# Reading the Binding Site of a Bacterial Transposase

A lone histidine sits in a loop of this site, which is otherwise mostly helical and rich in alanine. It belongs to the target, a bacterial IS116/IS110/IS902 transposase C-terminal domain-containing protein. The 89-residue minibinder and its variants were never made or tested, so every structure and outcome here is computed.

Target sequence: MTIGTRLTEVENQIAQAIDAHPDGAIVRSLPGMGTTLAAEFLAAAGGLERFPTPGALASAAGLAPVLQQSGKMNYQRRSYAGNRALKRVFYQSSFCALQHDELSRTFYDRKRKEGKRHHQALIALARRRINVLHAMLRTRTEFHRPTTGAAAA

Starting binder: MEFLEEVFKENKEFGKAVFNLVKIVAEHKKKIKKLSEEEKIEIVKKIIKIVLNAFSEEFTEDAKDAIEDELEDDAFKEFYKKNFAKFFE

Folding the sequences together gives this model.
């Protein structure tokens, strides 16, 4: 007999809890943010109150633009295990969005045409998606995109 | 459990992430109150595995294997009681 039936129920309980959580539903609404990646985000990020601006979230995810050289890099390096986890979440969710979200693909393709390498273009996409997610969480709104009308013209 | 305790002690961001997700799940009280202690333990094990995946770059494969082995050790029940049971009431 399989252990899988009990594991499936545990996974369902976690998924239900995430879907019932106000932040969980909002995070899951972003294209490329499935239940697992949303759980990883909530675990690593905690609440939005820790990130008053989109730049603060980008910095916590290790995706902010290069910092000035002023000696502060040592402090940031010491506390970045959570940053690497958030970076992984946004990197993987952006890769998923690239696979099935037309607007994400269009943005990525433009960056590639500008001469960006794959990882540079994907990081640029991740930064854009951080801004979108922060706005959604701040306004308590789920993602809404006109791409259901991608052929709407 | 000695290694798992060391992991939580030495990797504070990992431990914080585990507790963040435990709190979210425990707040879903409608279903939690009907669960047995064994079911709650399995939820916590799964939460630790989810967070381990998010933090996979912080651990070697051997460390990840050792963590997972300790999750299946009978002694994990005591670790659960000491660190997590309070969130489930």
């Amino acid at each position: 007999m399989t252990i899988g039936t009990r594991l499936t129920e545990v996974e369902n309980q976690i998924a239900q809890a995430i879907d019932a959580h106000p932040d969980g539903a909002i995070v899951r609404s972003l294209p490329g943010m499935g239940t697992t990646l949303a759980a990883e985000f909530l675990a690593a990020a905690g609440g939005l109150e820790r990130f008053p601006t989109p730049g603060a979230l980008a910095s916590a995810a290790g995706l902010a633009p290069v910092l000035q050289q002023s000696g502060k890099m040592n402090y940031q390096r010491r506390s970045y295990a959570g940053n690497r986890a958030l970076k992984r979440v946004f990197y993987q969710s952006s890769f998923c969005a690239l696979q099935h979200d037309e607007l994400s693909r269009t943005f990525y393709d433009r960056k590639r045409k500008e001469g960006k390498r794959h990882h540079q273009a994907l990081i640029a996409l991740a930064r854009r998606r951080i801004n979108v997610l922060h706005a959604m969480l701040r306004t308590r709104t789920e993602f809404h995109r006109p791409t259901t009308g991608a052929a709407a013209a | 459990m000695e290694f798992l305790e060391e992991v939580f002690k030495e990797n504070k961001e990992f431990g914080k992430a585990v507790f963040n997700l435990v709190k979210i799940v425990a707040e879903h009280k409608k279903k939690i109150k009907k669960l047995s202690e064994e079911e709650k333990i399995e939820i916590v094990k799964k939460i630790i595995k989810i967070v381990l995946n998010a933090f996979s770059e912080e651990f070697t494969e051997d460390a990840k294997d050792a963590i997972e082995d300790e999750l299946e050790d009978d002694a994990f029940k005591e670790f659960y009681k000491k660190n997590f049971a309070k969130f489930f009431e």

Each round mutates the working design, the best binder so far, and is judged against it. Mutated positions always belong to the binder.

## The target's G46 loop and Q13 helix

Round 1. Binder N20, on helix 2, packs against target A43 and hydrogen-bonds to its backbone; loop residue K33 and helix 5's F84 make no lasting contact. Do N20->Y, K33->E and F84->L make the binder stickier?

Prediction: Yes, much stickier, and all carry forward. Y20 lies against target L42, G46 and G47, E33 grazes Q13, and L84 makes no contact. Binder K16 also leaves like-charged target R50. Broader packing or less repulsion may help, but no mutation is isolated.

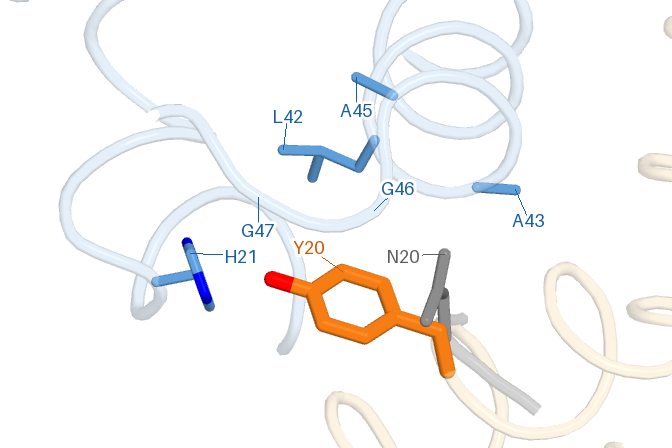
N20->Y beside target L42, A43, G46 and G47, with the old side chain gray, the new one orange and target residues blue. These views use one predicted model apiece and draw its polar contacts as dashes; the text counts only contacts that most of the models share.

Round 2. Binder K29, on helix 2, touches target Q13 and hydrogen-bonds to Q16. Quick check on K29->L: gain, loss, or wash?

Prediction: Gain, and L29 stays. It keeps only the Q13 contact, but binder V25 now reaches target I14, I43 reaches V10, and E33 hydrogen-bonds to Q13. Removing a long, charged side chain may let these neighbors settle closer.

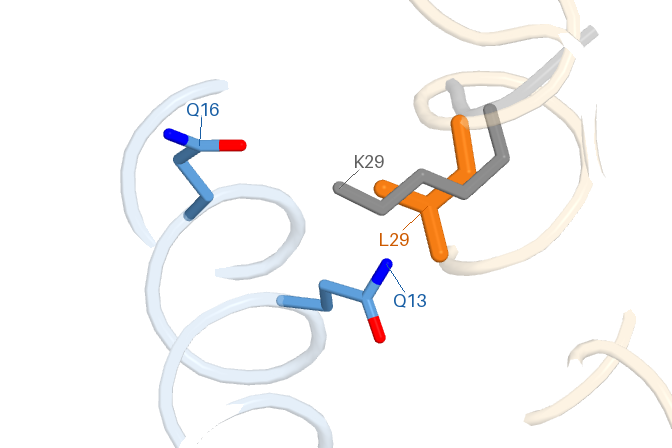
K29->L beside target Q13 and Q16.

Round 3. Binder E13, on helix 2, touches target Y80 and A81 and hydrogen-bonds to the A81 and G82 backbone. Y20 covers the G46 loop, and helix 3's I43 meets target V10. Do E13->D, Y20->H and I43->T strengthen binding?

Prediction: No, binding gets much weaker. D13 retains only target A81, H20 only G46, and T43 skims V10 and Q13. Binder I47 also loses target I14. Thinner hydrophobic cover is one plausible cause.

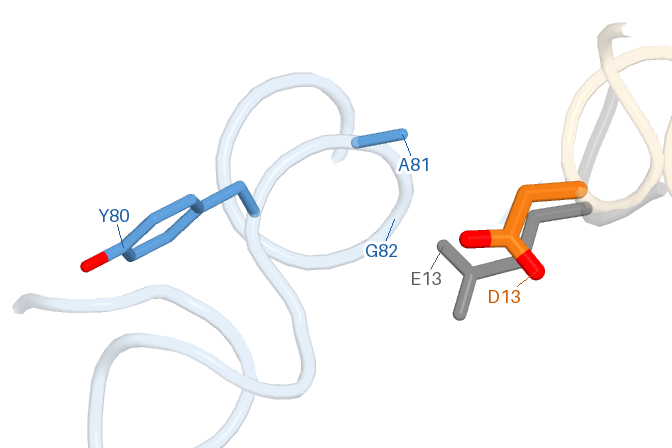
E13->D beside target Y80, A81 and G82.

## Helix 3 across target V10 and A81

Round 4. Binder I32 grazes target Q16. On helix 3, K46 packs against target V10, E11 and I14, forming a salt bridge with E11, while F55 covers A81, G82 and A85. With I32->L, K46->I and F55->H, would the binder hold on more firmly?

Prediction: No, far less firmly. No reliable pose emerges, so new contacts are unknown. Polar histidine may suit the small, nonpolar residues around target A81 poorly.

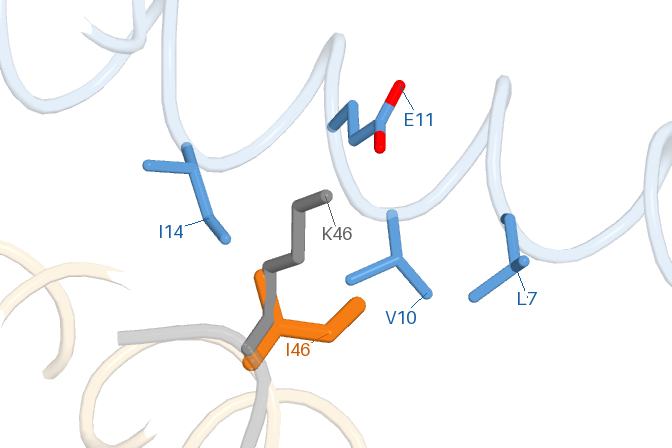
K46->I beside target V10, E11 and I14.

Round 5. Binder E58, on helix 3, touches target A81 and forms a salt bridge with R84. Should E58->W be adopted for higher affinity?

Prediction: No; it seems to undermine binding severely. W58 touches both residues but cannot pair charges, while binder E13 loses target A81 and Y20 loses G47. An acid probably suits the arginine better, and the bulky ring may displace the binder.

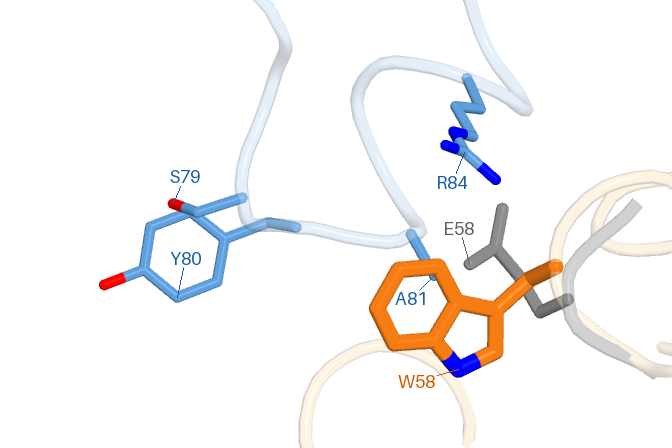
E58->W beside target A81 and R84.

Round 6. Binder E33 hydrogen-bonds to target Q13, I43 meets V10, and F55 covers the A81 patch. Do E33->L, I43->K and F55->L make the binder stickier?

Prediction: No, much less sticky, with no dependable pose. Losing a hydrogen bond, placing charge against valine or removing the ring could each contribute.

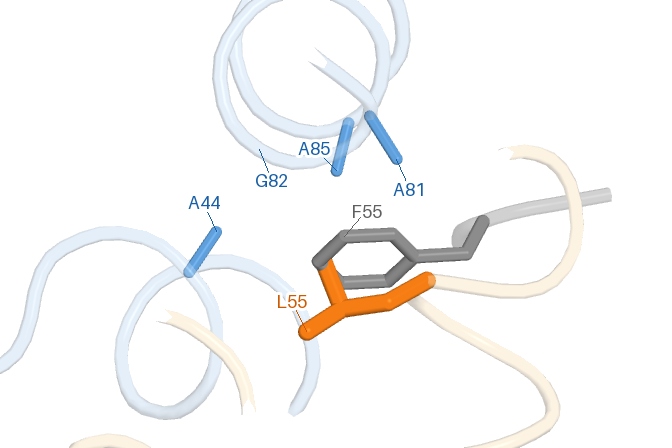
F55->L beside target A81, G82 and A85.

Round 7. Binder E33 bonds to target Q13, helix 3's A54 rests on E40, and E58 pairs with R84. E33->A, A54->G and E58->R: gain, loss, or wash?

Prediction: A large loss. A33 loses contact, G54 only brushes target E40, A85 and R88, and R58 still touches A81 but faces positive R84. Repulsion is a likely contributor, and glycine may loosen the helix.

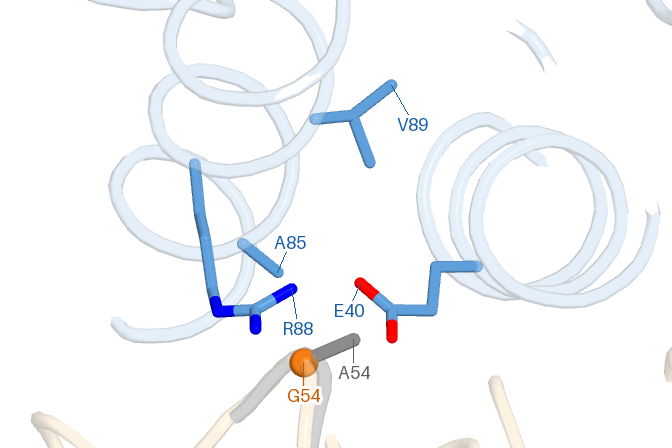
A54->G beside target E40, A85 and R88.

Round 8. Binder V25, on helix 2, nestles against target I14 and A17; K46 and E58 pair with target E11 and R84. Do V25->R, K46->I and E58->F strengthen binding?

Prediction: No, binding gets far weaker, and the binder cannot be placed reliably. Arginine may be too large and charged for valine's nonpolar spot, and neither salt bridge remains possible.

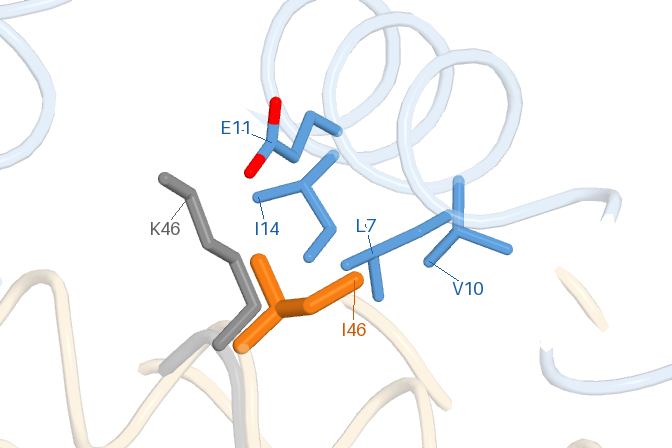
K46->I beside target V10, E11 and I14.

## The target's central helix and its flanks

Round 9. Binder Y20 covers target L42, G46 and G47, helix 2's H28 touches A17 and A20, and A54 rests on E40. With Y20->F, H28->V and A54->N, would the binder hold on more firmly?

Prediction: No, far less firmly, and the pose is uncertain. Valine may leave a gap or asparagine may crowd target E40, but the cause is unresolved.

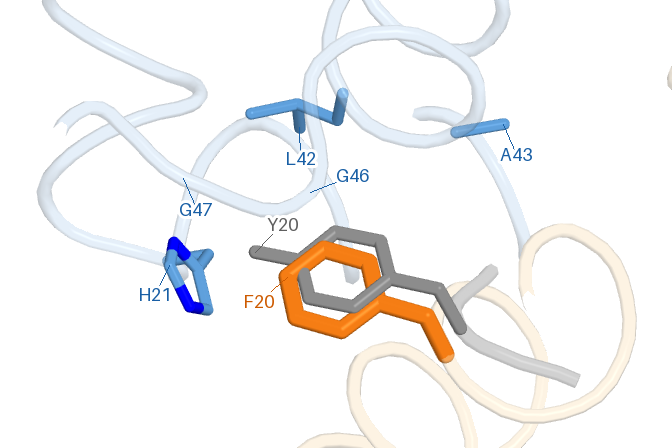
Y20->F beside target L42, G46 and G47.

Round 10. Binder E6, on helix 1, makes no lasting contact; K46 pairs with target E11, and F55 covers A81, G82 and A85. Should E6->K, K46->E and F55->Y be adopted?

Prediction: Yes; together they seem to boost binding, and all are kept. K6 makes no contact, while Y55 adds target A44 to the ring's footprint. E46 still packs against target V10 and I14 but sits near like-charged E11. Wider ring coverage may compensate; evidently this salt bridge is dispensable.

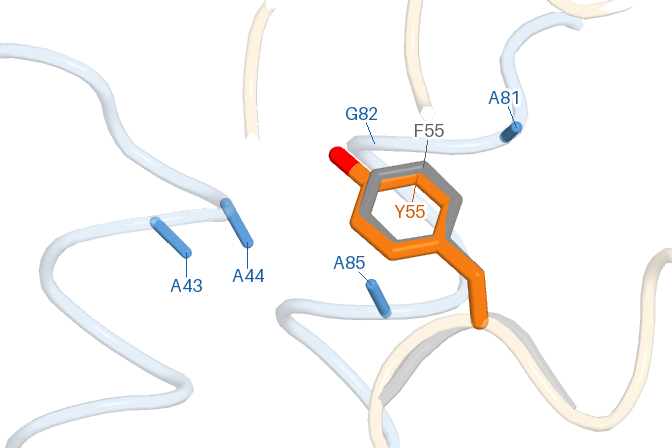
F55->Y beside target A44, A81, G82 and A85.

Round 11. Binder Y20 touches target L42 and G46, helix 3's I50 lies against I14, A39 and E40, and Y55 spans A44 and the A81 patch. Do Y20->T, I50->N and Y55->M make the binder stickier?

Prediction: No, much less sticky, without a trustworthy pose. A polar amide probably fits poorly between target I14 and A39, though both rings are lost too.

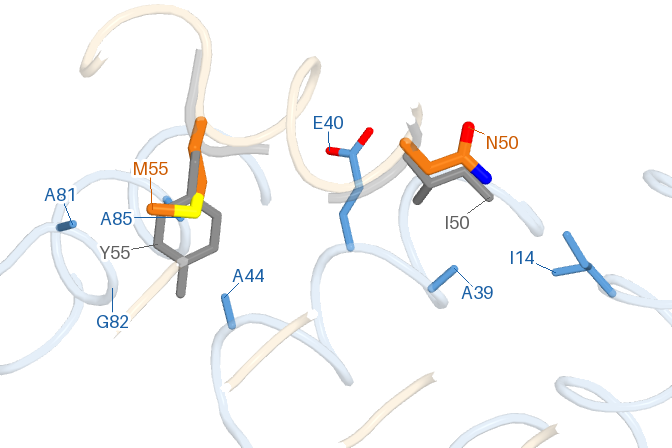
I50->N and Y55->M, laid onto the earlier design's pose, near target I14, A39, A44 and A81.

Round 12. Binder E13 touches target A81 and bonds to the A81 and G82 backbone, Y20 touches L42 and G46, and helix 4's D69 has no steady partner. E13->D, Y20->N and D69->N: gain, loss, or wash?

Prediction: Gain, and all enter the working design. N20 restores the hydrogen bond to target A43's backbone, D13 merely touches A81, and N69 makes no contact. Binder Y55 loses target A81 and G82, and E58 loses A81. The restored bond may help, but the contacts explain this gain poorly.

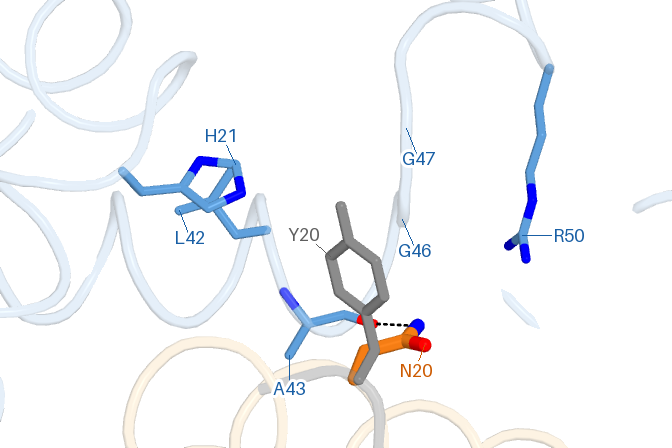
Y20->N beside target L42, A43 and G46.

## Target Q13, H21 and I14

Round 13. On helix 2, binder K16 sits near positive target R50 and L29 touches Q13; helix 3's I47 grazes target I14. Do K16->D, L29->N and I47->M strengthen binding?

Prediction: No, binding stays about the same, so none is kept. D16 makes no contact, N29 hydrogen-bonds to target Q13 and touches A17, and M47 packs against I14. These gains may be offset as binder L21 loses target A43, and E33 and S56 lose hydrogen bonds to target Q13 and R88.

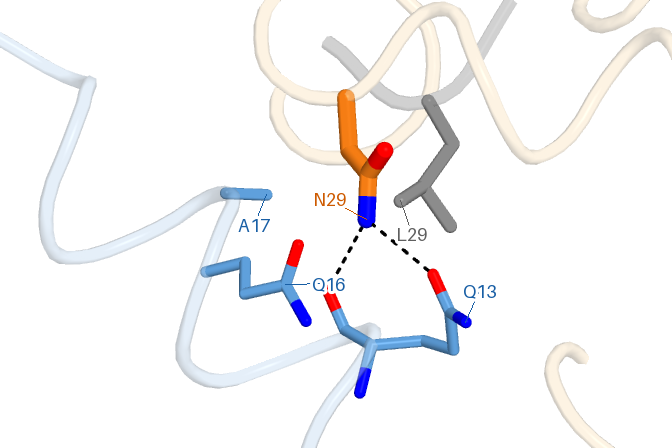
L29->N beside target Q13, Q16 and A17.

Round 14. Binder N20 bonds to target A43, helix 2's I24 meets H21 and L42, and helix 3's N53 hydrogen-bonds to E40 and R88. With N20->D, I24->M and N53->Q, would the binder hold on more firmly?

Prediction: No, far less firmly. D20 loses contact, M24 trades target L42 for I18, and Q53 loses E40 while keeping a backbone bond to R88. Binder S56 loses R88 too. The broken hydrogen bonds probably matter, since aspartate cannot donate one as asparagine does; E58 regaining target R84 is not enough.

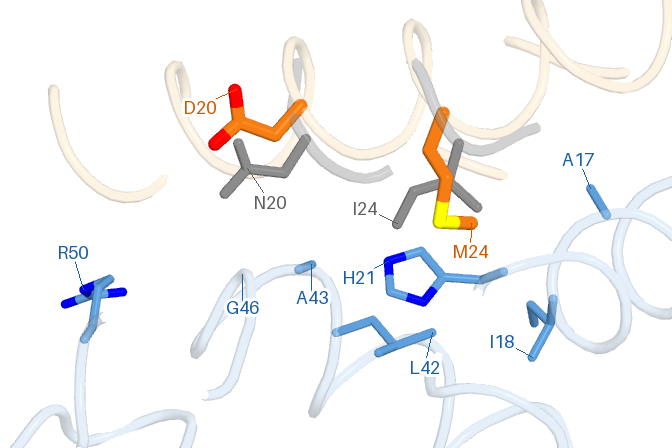
I24->M and N20->D near target I18, H21, L42 and A43.

Round 15. Binder L21, on helix 2, covers target A39 and A43, loop residue L35 grazes Q13, and E46 meets V10 and I14 near E11. Should L21->N, L35->F and E46->Q be adopted?

Prediction: No; they seem to undermine binding badly, leaving no clear pose. Asparagine over the target's alanines may cost more than neutralizing E46 could return.

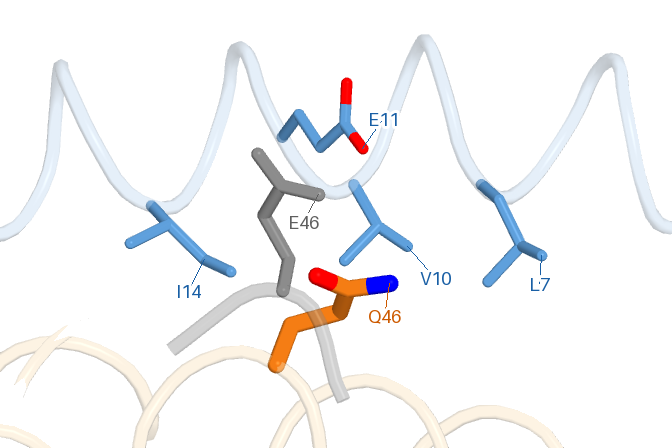
E46->Q beside target V10, E11 and I14.

Round 16. Binder L21 covers target A39 and A43, E46 meets V10 and I14, and I50 spans I14 and A39. Do L21->I, E46->Y and I50->V make the binder stickier?

Prediction: No, much less sticky, with no convincing pose. Even conservative changes may spoil the fit around target A39, although the bulky tyrosine could equally be responsible.

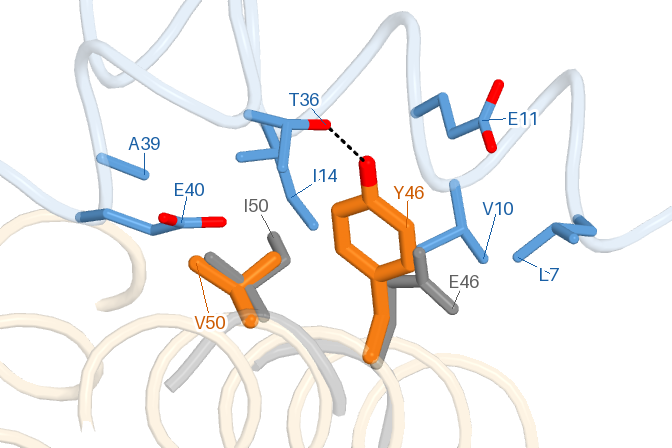
E46->Y and I50->V near target V10, E11, I14 and A39.

## The whole interface

The best design comes from round 12. It has a confidently modelled interface and is predicted to bind far better than the start. It carries E6->K, E13->D, K29->L, K33->E, K46->E, F55->Y, D69->N and F84->L, with N20 restored.

Final binder: MEFLEKVFKENKDFGKAVFNLVKIVAEHLKKIEKLSEEEKIEIVKEIIKIVLNAYSEEFTEDAKDAIENELEDDAFKEFYKKNLAKFFE

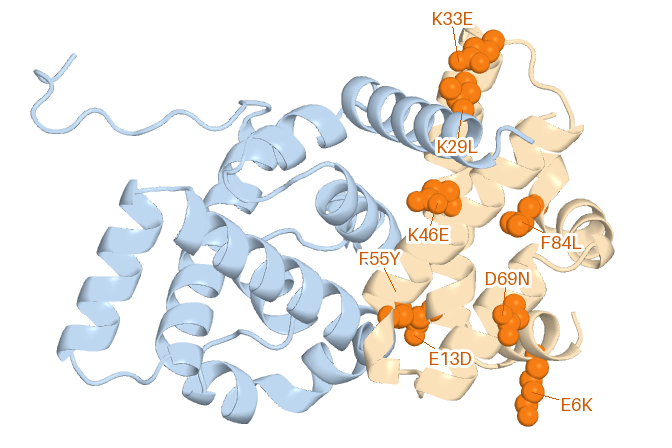
The final complex, with the target pale blue, the binder pale orange and side chains that differ from the start as orange spheres.

The predictions favor nonpolar binder residues L21, I24, V25, I43 and I50 over target V10, I14, A17, A39, L42 and A43. They favor leucine over lysine at binder 29, small alanine at 54, and phenylalanine or tyrosine at 55, near target A85. Polar support comes from binder N20 to target A43's backbone (tyrosine also serves, through packing), E33 to Q13, N53 to E40 and R88, and S56 to R88.

The predictions discourage polar or charged replacements on the hydrophobic face, and aromatic or positive residues in place of binder E58, even though its salt bridge is absent from the final model. Only K29->L and E58->W are examined alone, so the other preferences remain inferences from combined mutations.